Biochemist: The target is prefoldin subunit alpha from a Candidatus Woesearchaeota archaeon.

Target sequence: MDDKEKKAQEIYMQFQMLDQHIKQLQRQLEAVTNQLVELSVTGSSLDEFKNLSPGKEIFVPLSSGIFAKASIKDTSELLVNVGANVAVKKDVASTKSLIQSQMEEIKKIQKQMIDELEKMTSHAAHLEMQLQNMASADKNS

Starting minibinder: MDRELLLILAAMIKNVDGEDRRRKFERLARRAKDIPPEELEEIKRLVRYVAERKGKKLSDEEIEAIAKAFYAIVKQIESSQ

Computed backbone of the complex, before any changes:
């Protein structure tokens, strides 16, 4: 294998490694995007909950698609899991603020991942152009 | 349309076949009120475009439900800033 073929092999291996990292970042970006969607759905559910009348009957989930009929006593407090299986009492406004803060954090991470993905994709395109130019030069020689 | 918002729409369309996610989007769509008609039609066009590129076949009812849900999600995201 001559020096030009060795160099082309090295560039191809760099391209393959970069392509693998791009795919990994794309999967991570999808997961982050799904988290943002779930937080947004939660925020909308809190808005709906705030407007419920005391005593209104609703169906609450037990597990695995099974729901129990319950009556809302009041909407003044929620139990919110704040991590490590710790639940605290919060009012709706405080819970909404927590969700909004988490959405802001996830949105920043999403933007950073999009920016990084664009940089990696541009680099991969450059490596691909180098391989194409090297293949064209060999064909002419 | 913002790159971040297009990814959200794509994620919604990719996951619409999930039973739990579908029910959540349908609830959001029923609560989405006062959507400007011009904006709703624009979002529906985007839903059709993205669904076609992802090979998803959606009925007109599903397209409208996703568009309304997307509008509601975007409003939640905008209110967090």
């Amino acid at each position: 294998m001559d020096d030009k073929e060795k160099k082309a092999q090295e560039i191809y291996m760099q391209f393959q490694m970069l392509d693998q990292h791009i795919k990994q970042l794309q999967r991570q970006l999808e997961a982050v995007t799904n988290q943002l969607v779930e937080l947004s759905v939660t925020g909308s559910s809190l808005d709906e909950f705030k407007n419920l009348s005391p005593g209104k009957e609703i169906f609450v989930p037990l597990s695995s698609g099974i729901f129990a009929k319950a009556s809302i006593k009041d909407t003044s407090e929620l139990l919110v899991n704040v991590g490590a299986n710790v639940a605290v009492k919060k009012d709706v406004a405080s819970t909404k603020s927590l969700i909004q803060s988490q959405m802001e954090e996830i949105k920043k991470i999403q933007k950073q991942m999009i920016d990084e993905l664009e940089k990696m994709t541009s680099h991969a395109a450059h490596l691909e152009m180098q391989l194409q130019n090297m293949a064209s030069a060999d064909k002419n020689s | 349309m913002d790159r971040e918002l297009l990814l959200i729409l794509a994620a919604m369309i990719k996951n619409v076949d999930g039973e739990d996610r579908r029910r959540k989007f349908e609830r959001l769509a029923r609560r989405a009120k006062d959507i400007p008609p011009e904006e709703l039609e624009e979002i529906k066009r985007l839903v059709r475009y993205v669904a076609e590129r992802k090979g998803k076949k959606l009925s007109d009812e599903e397209i409208e439900a996703i568009a309304k849900a997307f509008y509601a999600i975007v409003k939640q995201i905008e209110s967090s800033q």

Structural biologist: All structures and outcomes here are computed, and none has been measured.

Biochemist: What do R21Y, I73W, I77M and Q81L do to the starting binder?

Structural biologist: The modelled interaction gets much weaker. Originally, R21 in helix 2 pairs with target E38, I73 and I77 in helix 4 meet target S40 and L36/M103/K107 respectively, and terminal Q81 touches target K107. Tyrosine removes a charge and tryptophan adds bulk, but the variant has no reliable placement, so the cause is unclear.

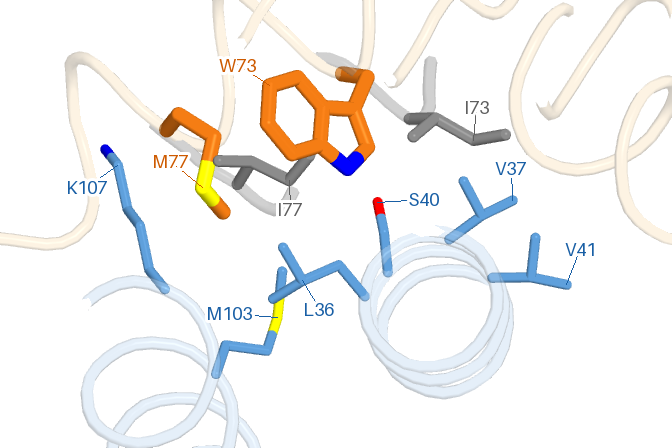
I77M and I73W near target L36, S40, M103 and K107, with old side chains gray, new ones orange and target residues blue. Each close-up shows one of several predicted models, with close polar atoms joined by dashes; only those that persist from model to model count as bonds in the text.

Biochemist: And R3E, L7Y, R31P and I73K?

Structural biologist: They are predicted to be severely damaging, leaving the binding mode uncertain. Glutamate puts a negative charge where R3, in helix 1, pairs with target D115 and E118. Proline could also distort helix 2, where R31 touches target E48.

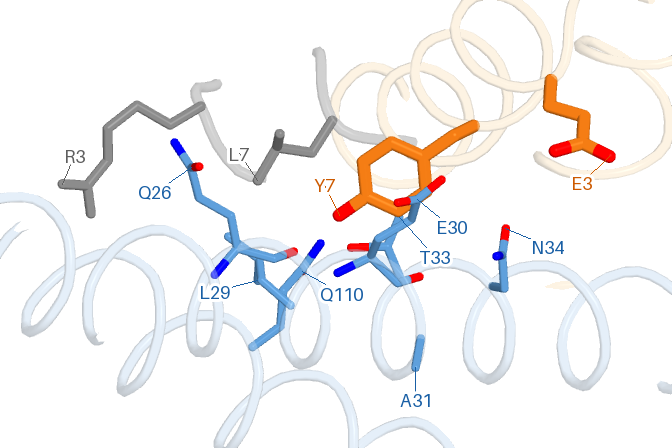
L7Y and R3E, overlaid on the earlier pose, near target L29 and T33.

Biochemist: What about K24S with I73T?

Structural biologist: The modelled interaction weakens. Serine in helix 2 still touches target V41 but loses lysine's salt bridge to target E38. T73 adds a hydrogen bond to target S40, while binder R3 loses its pairing with target D115. The lost charge pairs may outweigh the gain.

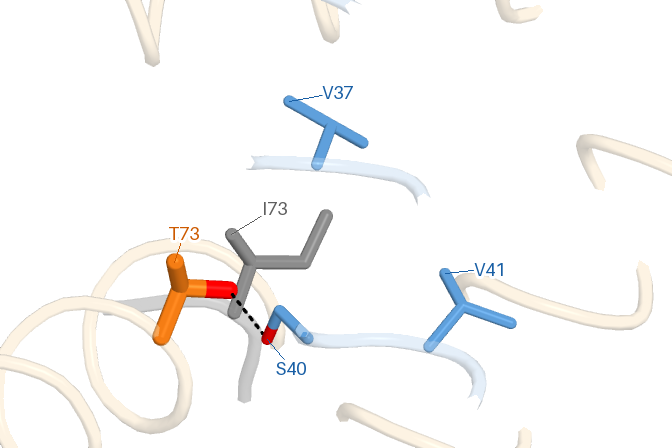
I73T beside target V37, S40 and V41.

Biochemist: How do E4S, N15Q, I73L and Q81D fare?

Structural biologist: The predicted damage is large. In helix 1, serine shortens a side chain lying against target Q110 and I114, and glutamine lengthens one that hydrogen-bonds to target N34. With no dependable model of the complex, I cannot single out either.

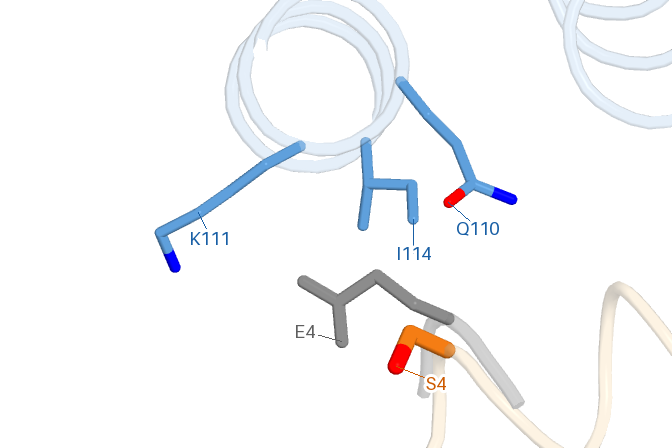
E4S, overlaid on the earlier pose, near target Q110, K111 and I114.

Biochemist: What happens with A11V and S79A?

Structural biologist: The modelled interaction gets stronger, and this design becomes the template. In helix 1, alanine only grazes target T33 and N34, whereas valine sits against both, probably filling spare room. Binder R21 also gains a hydrogen bond to target N34. Position 79 in helix 4 stays marginal to target Q100.

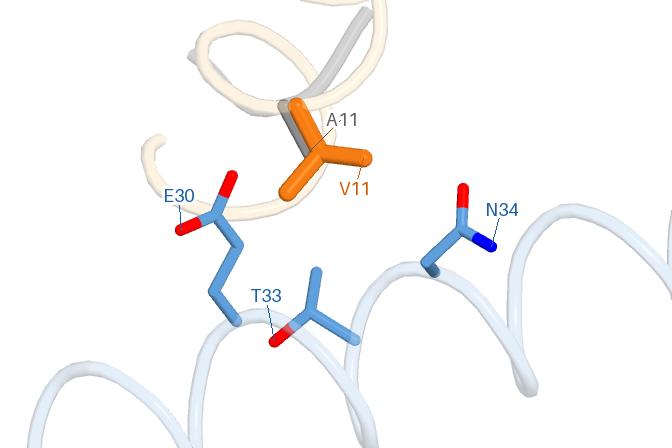
A11V beside target E30, T33 and N34.

Biochemist: On that template, what about R3D, K14G and K24L?

Structural biologist: The combination is predicted to be damaging. Aspartate gives up R3's salt bridges and faces target E118 with a like charge. Glycine in helix 1 loses K14's pairing with target E30, and L24 keeps target V41 but loses E38. These acidic target residues seem to prefer positive partners.

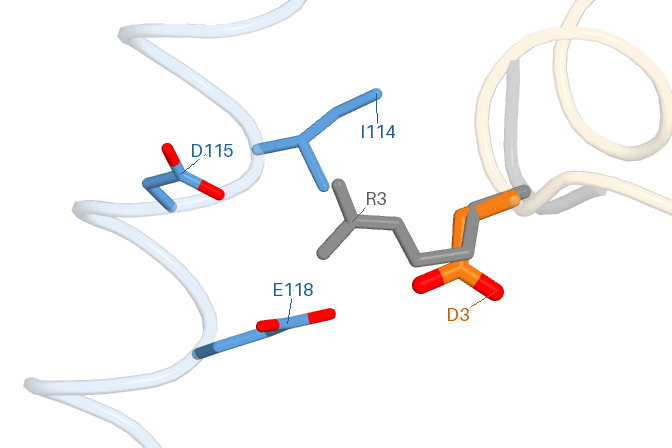
R3D near target I114, D115 and E118.

Biochemist: And E4N, I77M and A79D?

Structural biologist: Together they weaken the modelled interaction. The shorter N4 hardly reaches target Q110 and I114, and D79 makes no lasting contact. M77 gains a backbone hydrogen bond to target K107 but leaves L36 and M103, so lost nonpolar packing is a plausible cost.

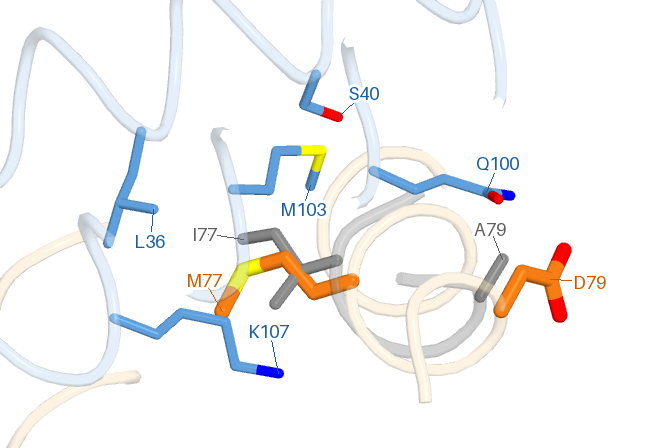
I77M and A79D near target L36, Q100, M103 and K107.

Biochemist: What comes of E4R, L7I, I8L and I73D?

Structural biologist: A far weaker modelled interaction, with no trustworthy pose. Three substitutions reshape the face of helix 1 that meets target L29, T33, Q110 and I114, while aspartate brings charge beside target S40. Their effects cannot be separated.

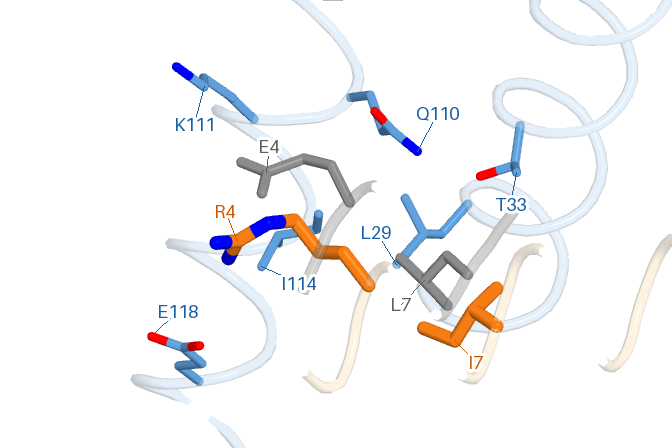
E4R and L7I, overlaid on the earlier pose, near target L29, T33, Q110 and I114.

Biochemist: How about R3Y and R21L?

Structural biologist: The pair is predicted to be tolerated, and the template stays. Both arginines' salt bridges disappear, and L21 only brushes target N34 and E38. Tyrosine, however, lies against target I114 and L117, so nonpolar contact may compensate.

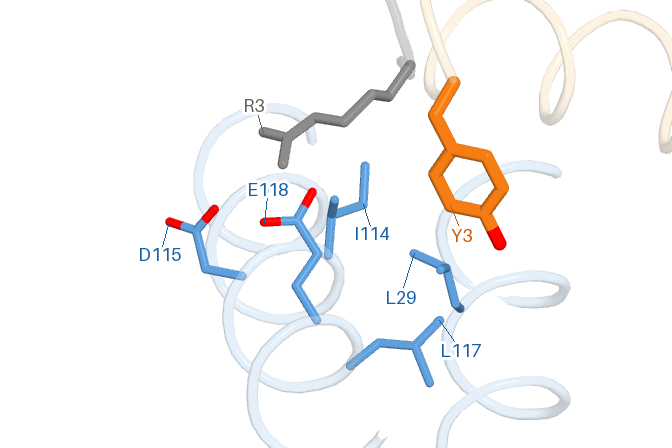
R3Y near target I114, D115, L117 and E118.

Biochemist: What do V11A and F25Y do?

Structural biologist: They make the modelled interaction weaker. Alanine withdraws from target T33 and N34, and binder R21 loses its hydrogen bond to target N34, reversing the earlier gains. Y25 in helix 2 also loses phenylalanine's faint contact with target V37.

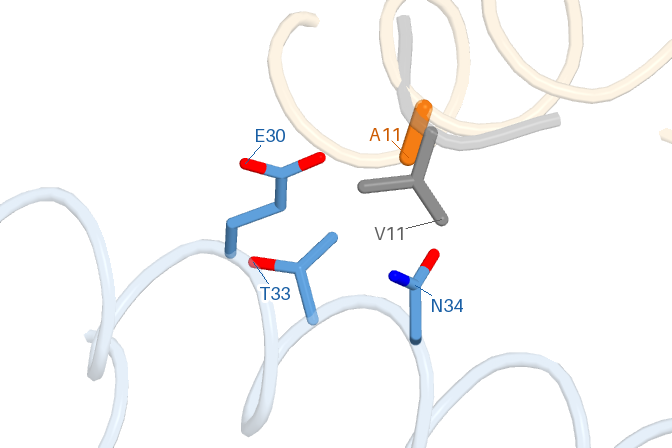
V11A beside target E30, T33 and N34.

Biochemist: And Q76N, I77V and S80A?

Structural biologist: These are predicted to be advantageous, giving a new template. In helix 4, N76 trades glutamine's hydrogen bond to target D47 for bonds to S40 and S44. V77 retains target L36, M103 and K107, and A80, just past the helix, retains Q100 and M103. Both gain backbone hydrogen bonds to target K107. Smaller side chains may let this end settle more snugly.

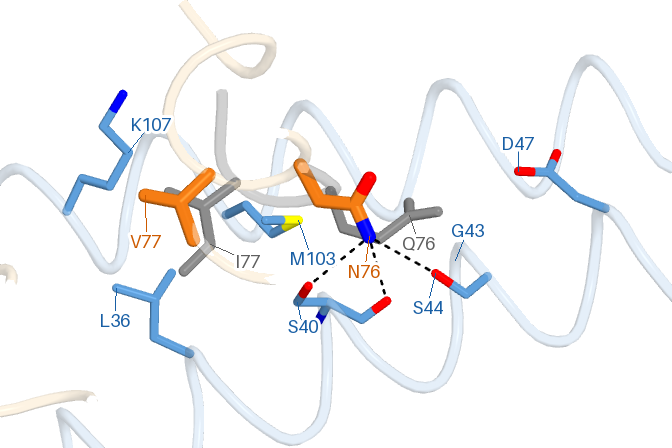
Q76N and I77V near target L36, S40, S44, D47, M103 and K107.

Biochemist: What about L7V, K24Q, R31M and A72K?

Structural biologist: The modelled interaction strengthens, so all four enter the template. V7 keeps target L29 and I114 and adds T33, while neighbouring binder I8 gains target T33 and L36. Q24 preserves contact with target V41. M31 loses arginine's hydrogen bond to the backbone of target S44 but rests against S44 and E48. K72 in helix 4 only skims the target. Helix 1 may fit better, though no substitution is isolated.

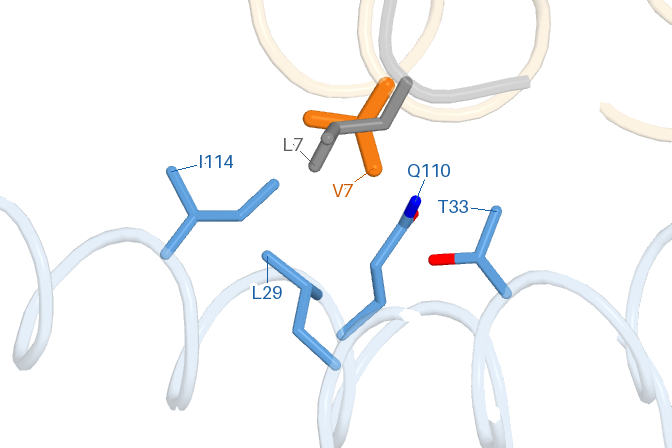
L7V near target L29, T33, Q110 and I114.

Biochemist: How do N15H, M31Y and I73Q turn out?

Structural biologist: They are predicted to be highly damaging, and the binder cannot be placed with confidence. Rings replace N15, which bonds to target N34, and flexible M31, beside target S44 and E48. Position 73 turns polar. Poorer fit is possible, but there are no new contacts to check.

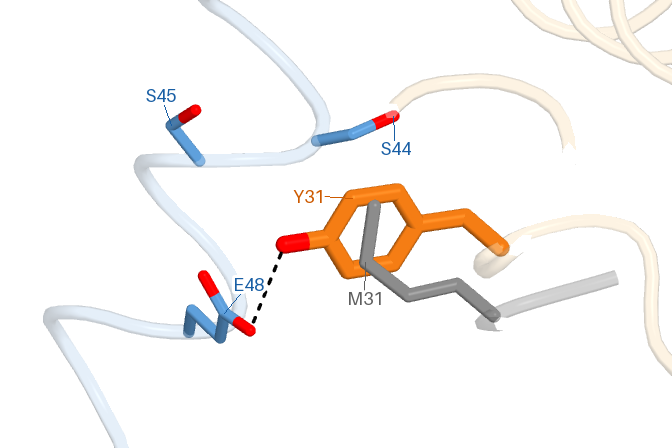
M31Y near target S44, S45 and E48.

Biochemist: And D2S, E4Q and D20R?

Structural biologist: The modelled interaction is essentially unchanged, so the template stands. Position 2, near the binder's start, stays clear of the target. Q4 adds contact with target K111 and a hydrogen bond to the backbone of K107, and R20 in helix 2 newly pairs with target E38. The contacts do not explain why these gains bring no benefit.

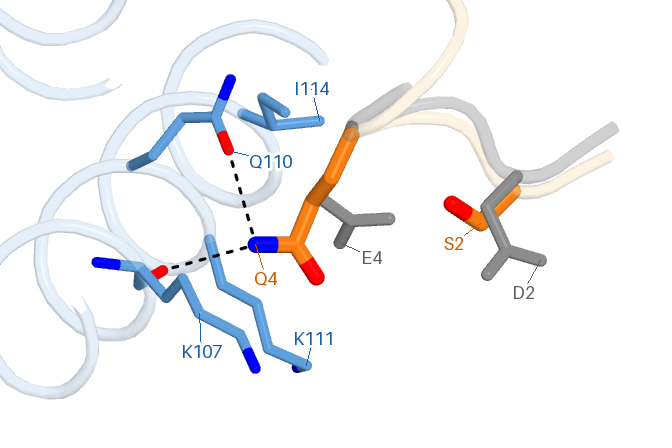
E4Q and D2S, with target K107, Q110, K111 and I114.

Biochemist: What happens with E4Q, V7R, V11I and A80S?

Structural biologist: This design gives a weaker modelled interaction. Q4 makes its extra contacts again, and I11 touches target E30, T33 and N34 as valine does. But binder R7 and I8 both lose target T33, and S80 loses the backbone bond to target K107. A long, charged arginine may be awkward beside nonpolar target L29 and I114.

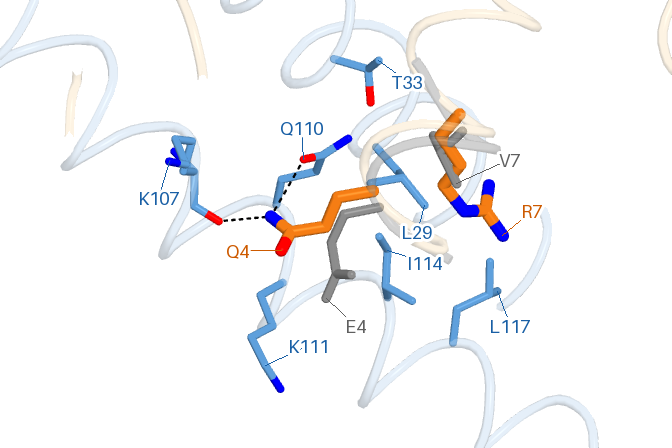
E4Q and V7R near target L29, T33, Q110 and I114.

Biochemist: What about F25Y with I73V?

Structural biologist: Both together are predicted to be tolerated, without displacing the template. Position 25 still only grazes target V37, and valine keeps isoleucine's contact with target S40. This suggests V11A drove the earlier loss alongside F25Y, although the template has since changed.

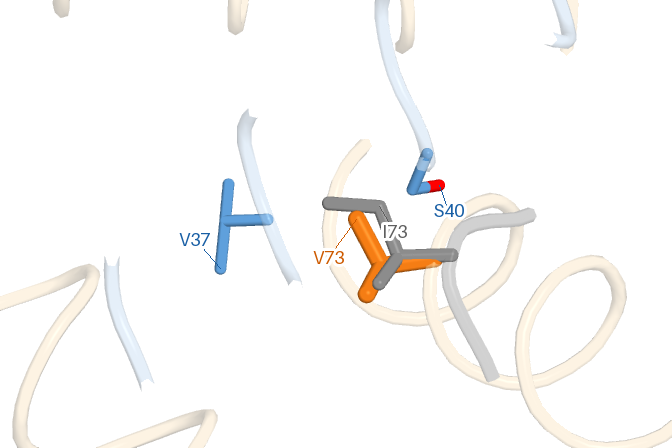
I73V beside target V37 and S40.

Biochemist: And E4Q with I73V?

Structural biologist: The modelled interaction holds steady, and neither is kept. Q4 again reaches target K107 and K111, V73 stays against target S40, and binder L28 gains contact with target V41. These conservative exchanges appear to preserve the fit without improving it.

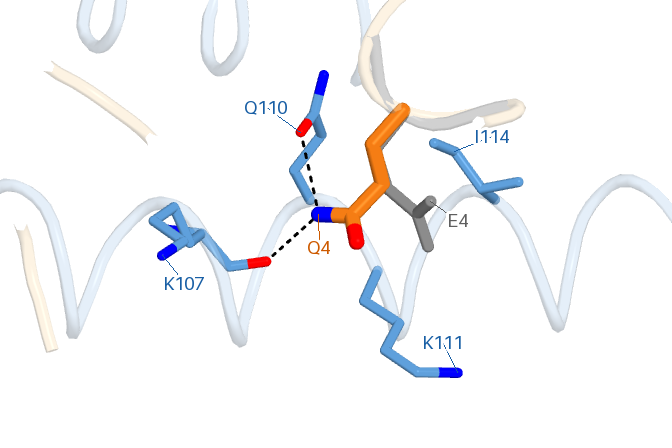
E4Q near target K107, Q110, K111 and I114.

Biochemist: Which design is best overall?

Structural biologist: The template carrying L7V, A11V, K24Q, R31M, A72K, Q76N, I77V, S79A and S80A. Its modelled interaction is much stronger than the starting binder's, and its interface is confidently predicted.

Final sequence: MDRELLVILAVMIKNVDGEDRRRQFERLARMAKDIPPEELEEIKRLVRYVAERKGKKLSDEEIEAIAKAFYKIVKNVEAAQ

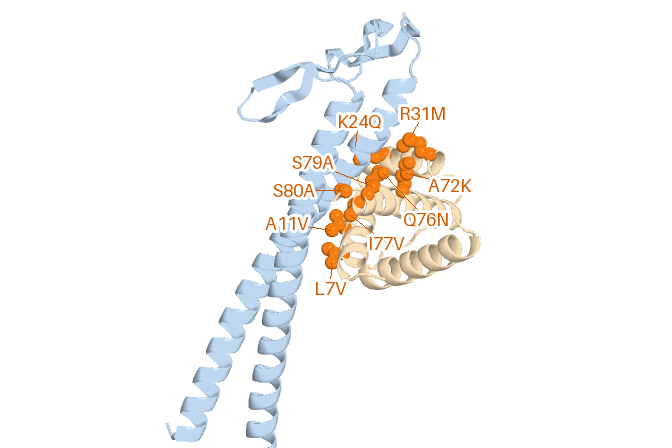
The final complex, with the target pale blue, the binder pale orange and side chains that differ from the start as orange spheres.

Biochemist: So what does this target want from a binder?

Structural biologist: The predictions favor compact, branched nonpolar residues at binder positions 7, 8 and 11, against target L29, T33, N34, L36 and I114. In helix 4 and just beyond, they favor isoleucine or valine at 73, asparagine at 76 for target S40 and S44, and small V77 and A80 near target M103 and K107. Position 4 accepts glutamate or glutamine, and N15 supplies a hydrogen bond to target N34. Binder R3, K14, R21 and R27 complement the target's acidic residues, although tyrosine at 3 with leucine at 21 is tolerated.

The predictions argue against acids at 3, short side chains at 4, alanine at 11, arginine at 7, methionine at 77, and bulky or polar residues at 73. Each of these appears in combination with other substitutions, so its individual cost remains an inference.